# Nanobody variants against a Butyricimonas DUF4843 domain-containing protein

Target sequence: MSKYILFFFLLAALGSCKNDELMDYNSGHFLQWTMADRDSLKFSFSHYPENDELEVKLELQLKGDLLKKAQSYRIEVVDSLTSALPGNYRLPENPLFRPEQVVDTFSFVLVKNDALSAPVVLTLAIVTNDYFMPGMETYRYACIVFNNVPTKPLWWDDEMERYLGTYSPLKYEQFILCTKVNDLSGVDPVTLRKYALEFKAYIALNGITEANGDPMEIPIY

Starting nanobody (VHH): EVQLVESGGGVVQPGGSLRLSCAASGFFIHLVNMSWVRQAPGKGPEWVSSINMVDDKTLYADSVKGRFTISRDNSKNTLYLQMNSLRPEDTALYYCAKEDLLRPGVIDYSSQGTLVTVSS

Modelled complex:
């Protein structure tokens, strides 16, 4: 009696546990970010002086079978890994993953305020709901770093200084306000000269100087 | 729970090298500024090196510049200090420290430390 029960129980337990784990992993729907938790997206509002808000888009990847209809997923702010204040962001209420596709986009808004004088972090986790579980752990968290700190753009190099002169935070801010352009990488020399001339005229018209009162030089070579 | 666990200390002769490691858990090492600090016997703490979270810029105390290299491996969540050309005055307890996520510039956690002894 007990010998047969023990043997039958052991065989069933091994088979059941193995098959259940494999079936749950393969039959469920999992979401993960395409960005690893060791990486971050970085933004500075100083490059967008006319914008109080920036839309950010994060790519999601579906693991498992394709969805046959749109399904809701849940994103949460991880308070212990977040230094951004609640007023610094706005998340969508009911995000949906679209059917018949392996990737989708989570869109949210970063909000500028005066407290962004140092970098802050927003950490967004995919959490379990009725339709999805998080995928791989390294892709569970998306990290966004942002501030309103003046930062010299990489494209403001030695060549660009021949048009715009030496970078200063005020010069770059005024250039953006004048031209509505914050990125001149890849722009041809004729267009660069046009922006530089427009900016030089703007500076003269508005009496703009460097913060210390020195002339704001736009050499245009 | 935040934990910082260091290793790699020991006894080495002058001119030798050691590599210290600091494994972090409970936070992402790439999202905070990290530092190495040392304390020689009977002295106060001395900042050794830092790595910045935004641009990975590294800074060194003048006493170690050119000999020590701070780095991190984000995939292992680990901070390193490569110490070359060690001198007797480098003898100290070395520990890693993290800045507070909510208050930049404020250290909120440090490790227990690992002893480095440089002697012939």
């Amino acid at each position: 009696m007990s010998k047969y029960i023990l043997f039958f129980f052991l065989l069933a337990a091994l088979g059941s546990c193995k098959n259940d784990e494999l079936m749950d992993y393969n039959s469920g729907h999992f979401l993960q970010w395409t960005m690893a938790d060791r990486d971050s997206l970085k933004f500075s509002f100083s490059h967008y002086p006319e914008n109080d808000e920036l839309e950010v888009k994060l790519e999601l990847q579906l693991k498992g079978d394709l969805l046959k209809k749109a399904q809701s997923y849940r994103i949460e702010v991880v308070d212990s890994l977040t230094s951004a204040l609640p007023g610094n962001y706005r998340l969508p209420e009911n995000p949906l993953f679209r059917p018949e596709q392996v990737v989708d986009t989570f869109s949210f808004v970063l909000v500028k305020n005066d407290a962004l004088s140092a970098p802050v972090v927003l950490t967004l986790a995919i959490v379990t709901n009725d339709y999805f579980m998080p995928g791989m752990e390294t892709y569970r968290y998306a990290c966004i770093v942002f501030n309103n700190v003046p930062t010299k753009p990489l494209w403001w190099d030695d060549e660009m200084e021949r048009y715009l002169g030496t970078y200063s935070p005020l010069k770059y801010e005024q250039f953006i306000l004048c031209t509505k352009v914050n990125d001149l990488s890849g722009v041809d020399p004729v267009t660069l000269r046009k922006y530089a001339l427009e900016f030089k005229a703007y500076i003269a018209l508005n009496g703009i100087t460097e913060a210390n009162g020195d002339p704001m030089e736009i050499p245009i070579y | 729970e935040v934990q910082l666990v260091e290793s790699g200390g020991g006894v080495v002769q002058p001119g030798g090298s050691l590599r210290l490691s600091c494994a972090a858990s409970g936070f992402f090492i790439h999202l905070v500024n990290m530092s190495w600090v040392r304390q020689a016997p009977g002295k106060g703490p001395e900042w050794v090196s830092s790595i910045n979270m935004v641009d990975d810029k590294t800074l060194y105390a003048d006493s170690v510049k050119g000999r020590f290299t701070i780095s991190r491996d984000n995939s292992k969540n680990t901070l390193y200090l490569q110490m070359n050309s060690l001198r007797p005055e480098d003898t100290a307890l070395y520990y890693c420290a993290k800045e507070d996520l909510l208050r930049p510039g404020v250290i909120d956690y440090s490790s227990q430390g690992t002893l480095v002894t440089v002697s012939s």

The site on this DUF4843 protein was a largely hydrophobic strand surface (V121, Y141, C143, V145), bordered by loops carrying D37 to S40, D79 to S83, and P119. The starting binder met it with F28, H30 and L31 from CDR1, M53 and V54 from CDR2, and L101 and L102 from CDR3. Numbering is sequential along each chain and follows no antibody scheme.

All structures and binding effects here were computed, not measured, and should be read as predictions. Each design changed the parent sequence, meaning the best binder sequence up to that point.

## 1. L101I

After L101I, the modelled interface was plausibly as stable as before, and the parent sequence stayed. Leucine had rested against target L81, T82, S83 and V121, whereas isoleucine only grazed S83. The contacts did not explain why losing this packing cost so little.

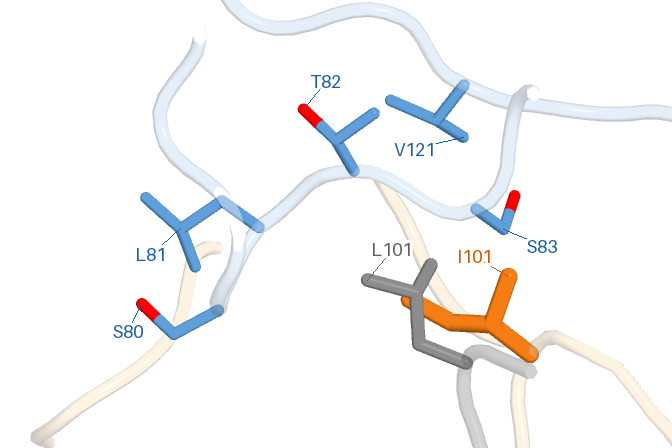
L101I, with the old side chain in gray, the new one in orange, and target residues including L81, T82, S83 and V121 in blue. Only one of the repeated predictions is pictured each time, with dashes for its possible hydrogen bonds; the text counts only contacts that most of the models share.

## 2. H30N

Predicted binding by the H30N variant trailed far behind that of the parent sequence. Histidine had hydrogen-bonded to the backbone of target D37 and lain against R38 and D39. The variant could not be placed reliably on the target. Asparagine can also form hydrogen bonds, so the missing feature may have been the ring's reach or packing surface.

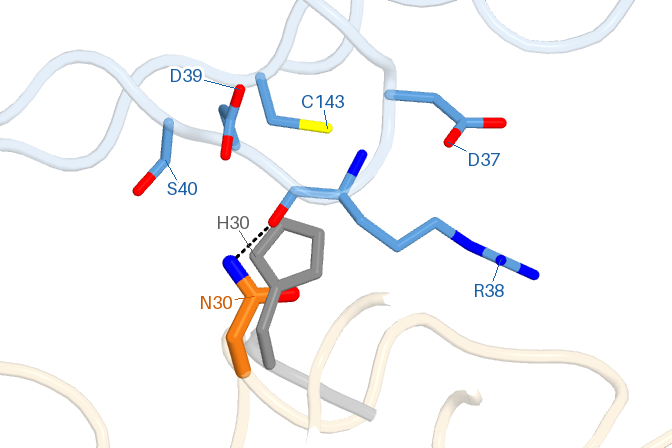
H30N beside the target loop from D37 to S40.

## 3. M53F

Against the parent sequence, M53F was predicted to give a better binder, and it was carried forward. Methionine had touched only target V145. Phenylalanine kept that contact and added P119 and V121, while its backbone hydrogen-bonded to target K42. A broad, rigid ring probably covered this hydrophobic patch better than a flexible chain.

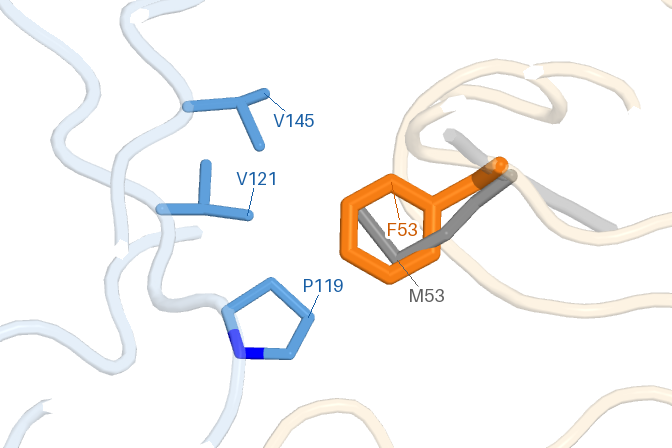
M53F with target P119, V121 and V145.

## 4. L101D

In the L101D variant, computed binding was weaker than in the parent sequence. Leucine's packing against target L81, T82, S83 and V121 gave way to glancing contacts with S83 and P119. Isoleucine had lost similar packing without penalty, so the likelier cost was bringing a negative charge close to nonpolar residues.

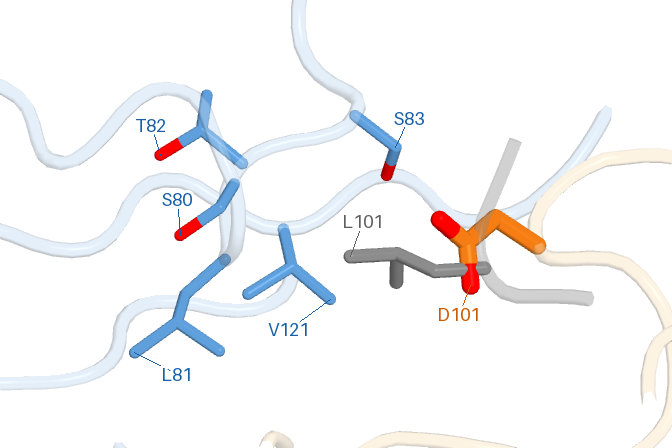
L101D near target L81, T82, S83 and V121.

## 5. L31F

Modelling L31F suggested much poorer binding to the target. Leucine had sat on target V121 and C143, and with phenylalanine no dependable bound arrangement emerged. The ring may have been too bulky for the space over these strands.

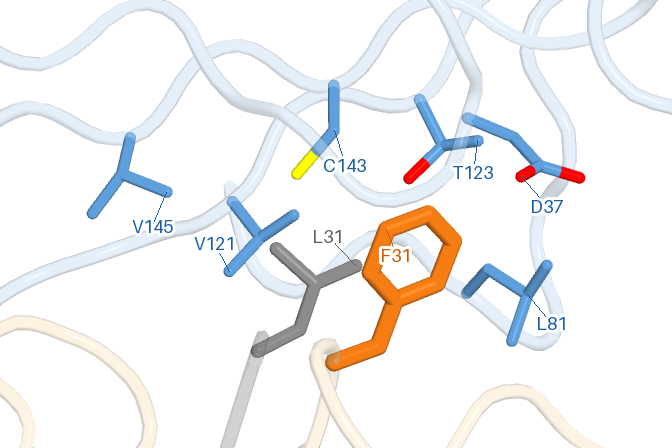
L31F among target L81, V121, T123, C143 and V145.

## 6. F53E

Compared with the parent sequence, F53E came out far worse in the prediction. Phenylalanine had covered target P119, V121 and V145, with its backbone bonded to K42, while the variant's placement was uncertain. Glutamate is costly to strip of water, and this nonpolar patch presumably offered little in return.

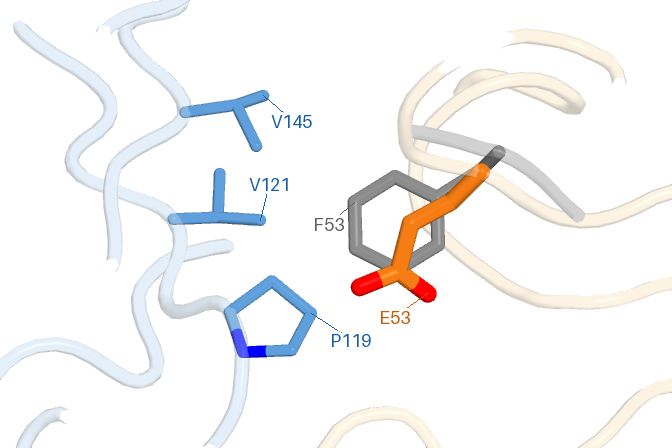
F53E, laid onto the earlier design's pose, with target P119, V121 and V145.

## 7. H30K

The modelled interface after H30K was plausibly far less stable. In the parent sequence, histidine bonded to the backbone of target D37 and touched R38, D39 and C143. Lysine yielded no trustworthy complex. Despite the nearby target aspartates, a flexible positive side chain apparently could not stand in for the ring.

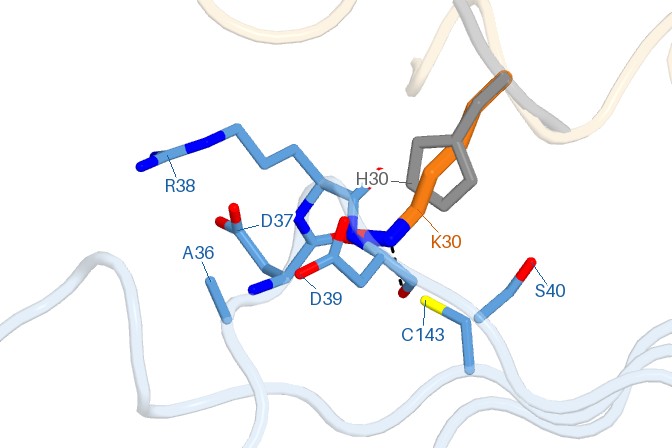
H30K next to target D37, R38, D39, S40 and C143.

## 8. V54I

Expected binding by the V54I variant fell short of that of the parent sequence. Both residues contacted target P119, but the hydrogen bond from valine's backbone to target K42 was lost. The extra carbon may have nudged the binder's main chain out of position.

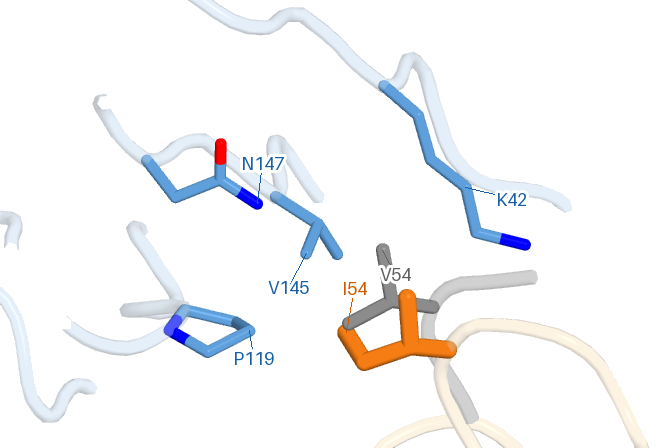
V54I with target K42, P119, V145 and N147.

## 9. F28M

F28M was predicted to leave the nanobody a poorer binder than the parent sequence. Phenylalanine had spanned target D37, L81, Y141 and C143, whereas methionine reached only D37 and Y141. The ring's breadth was probably needed to engage hydrophobic L81 and C143 as well.

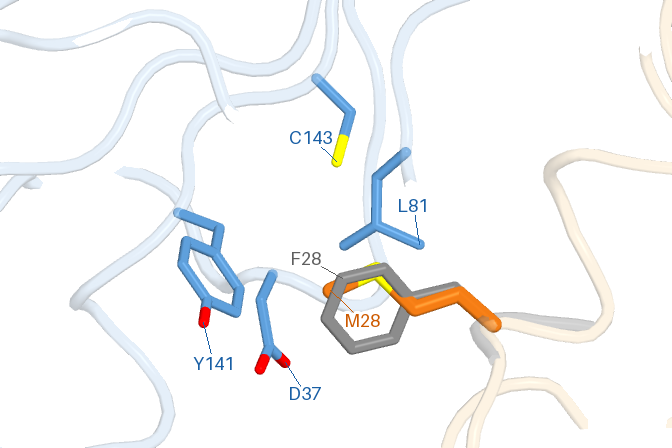
F28M among target D37, L81, Y141 and C143.

## 10. L31I

In the L31I variant, predicted binding was stronger, and this design became the parent sequence. Isoleucine kept leucine's contacts with target V121 and C143 and also reached L81. Branching closer to the backbone seems to have improved the fit without adding volume.

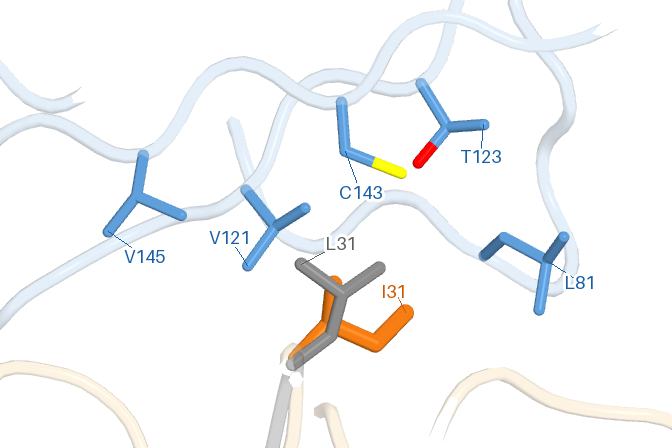
L31I with target L81, V121, T123, C143 and V145.

## 11. L102K

Modelling L102K suggested better binding, and the change was kept alongside L31I/M53F. Leucine had simply leaned on target S83. Lysine formed a salt bridge with target D79 and hydrogen bonds to the backbones of D79 and T82. Binder L101 also picked up a contact with target V121 that the parent's model lacked. This acidic, polar stretch of loop likely suited an amine better than a hydrocarbon.

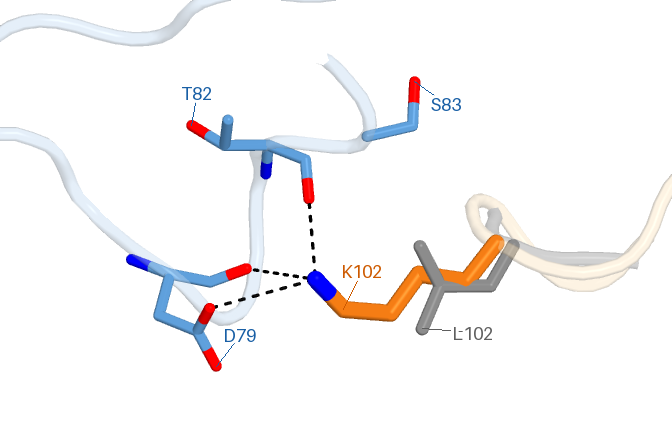
L102K beside target D79, T82 and S83.

## 12. F53Y

F53Y and the parent sequence came out about equivalent in the prediction, so phenylalanine stayed. Tyrosine made the same contacts with target P119, V121 and V145, and its backbone still bonded to K42. The ring appeared to do the work, with the hydroxyl merely tolerated.

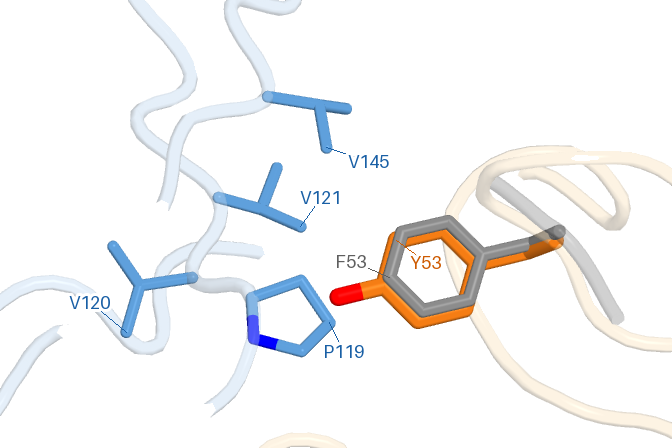
F53Y with target P119, V120, V121 and V145.

## 13. I31F

After I31F, the computed interface was plausibly much less stable. Phenylalanine kept target V121 and C143 but traded L81 for V145, and neighbouring binder H30 lost its contacts with target D39 and C143. Together with L31F, this suggested that a ring here crowds the site and disturbs CDR1.

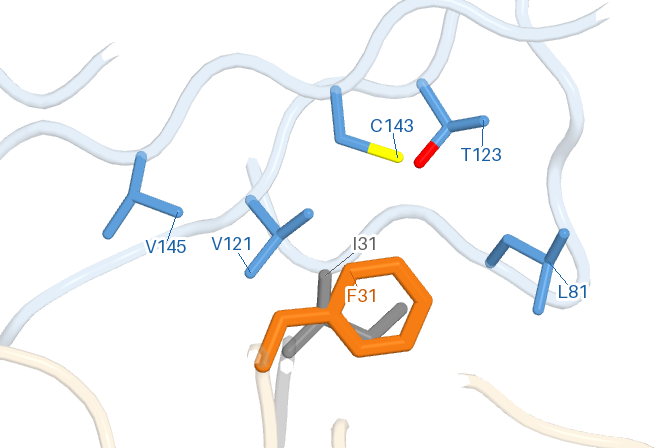
I31F among target L81, V121, T123, C143 and V145.

## 14. L101I

Predicted binding by the L101I variant, now built on L31I/M53F/L102K, resembled that of the parent sequence, and leucine was retained. This time isoleucine matched leucine's contacts with target L81, T82 and V121. Either aliphatic shape seemed acceptable here.

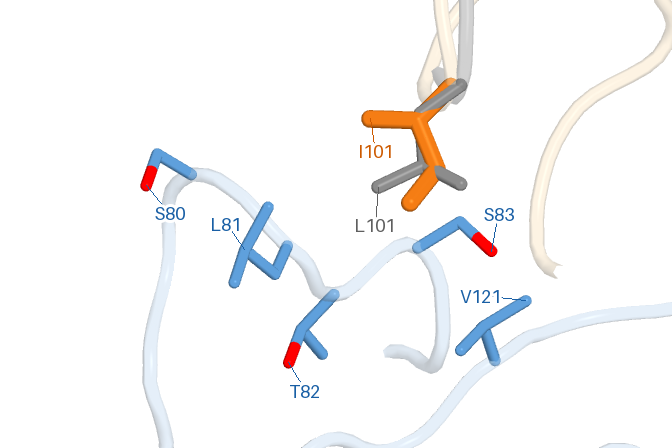
L101I near target S80, L81, T82, S83 and V121.

## 15. H30W

Against the parent sequence, H30W was predicted to leave binding about unchanged, and it was not adopted. Tryptophan kept the hydrogen bond to the backbone of target D37 and lay against D37 and R38, giving up D39, S40 and C143. Elsewhere, binder S75 met target R38 and binder K102 met target S83. Binder F28 lost target D37, and binder R72 no longer sat near the like-charged target K42. These shifts may have cancelled out. Unlike asparagine and lysine, tryptophan shares histidine's aromatic ring NH, which could explain why it was tolerated.

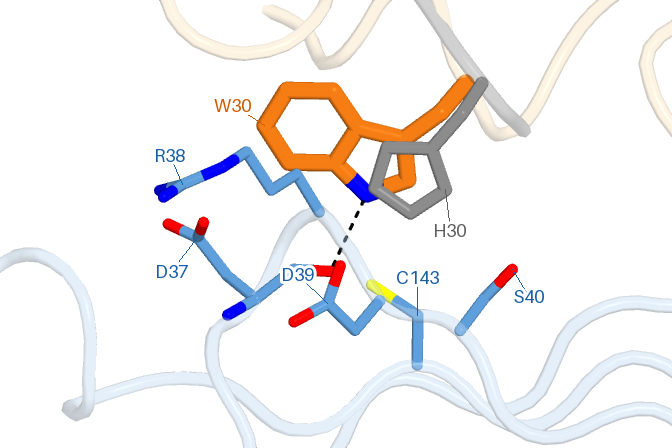
H30W beside target D37, R38, D39, S40 and C143.

## Final design

The best design was L31I/M53F/L102K. It was predicted to bind far better than the start, and its interface was modelled with confidence.

Final sequence: EVQLVESGGGVVQPGGSLRLSCAASGFFIHIVNMSWVRQAPGKGPEWVSSINFVDDKTLYADSVKGRFTISRDNSKNTLYLQMNSLRPEDTALYYCAKEDLKRPGVIDYSSQGTLVTVSS

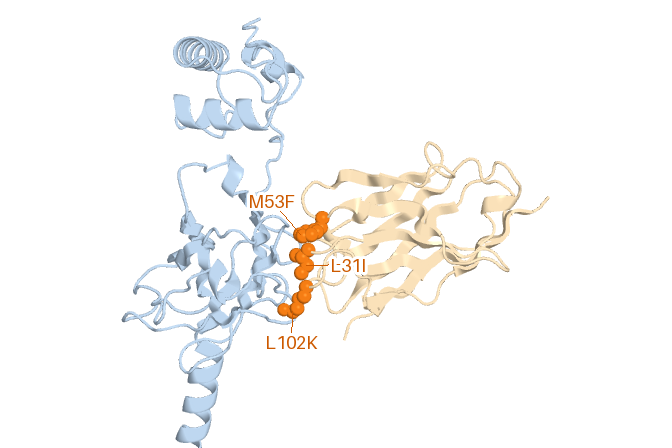
The whole final complex, with the target in pale blue, the binder in pale orange and the L31I/M53F/L102K side chains as orange spheres.

## What the target wants from a binder

The predictions favor a closely fitted hydrophobic centre. Binder position 28 does better with phenylalanine than methionine against target L81, Y141 and C143, and position 53 prefers phenylalanine or tyrosine over target P119, V121 and V145. Position 31 suits isoleucine, position 54 suits the smaller valine, and position 101 accepts leucine or isoleucine.

At the bordering loops, the predictions favor specific polar contacts: an aromatic hydrogen-bond donor at binder position 30 for the backbone of target D37, and lysine at 102 for target D79. In the binder, they argue most strongly against phenylalanine at 31, asparagine or lysine at 30 and glutamate at 53, and also against aspartate at 101 and the added bulk of isoleucine at 54.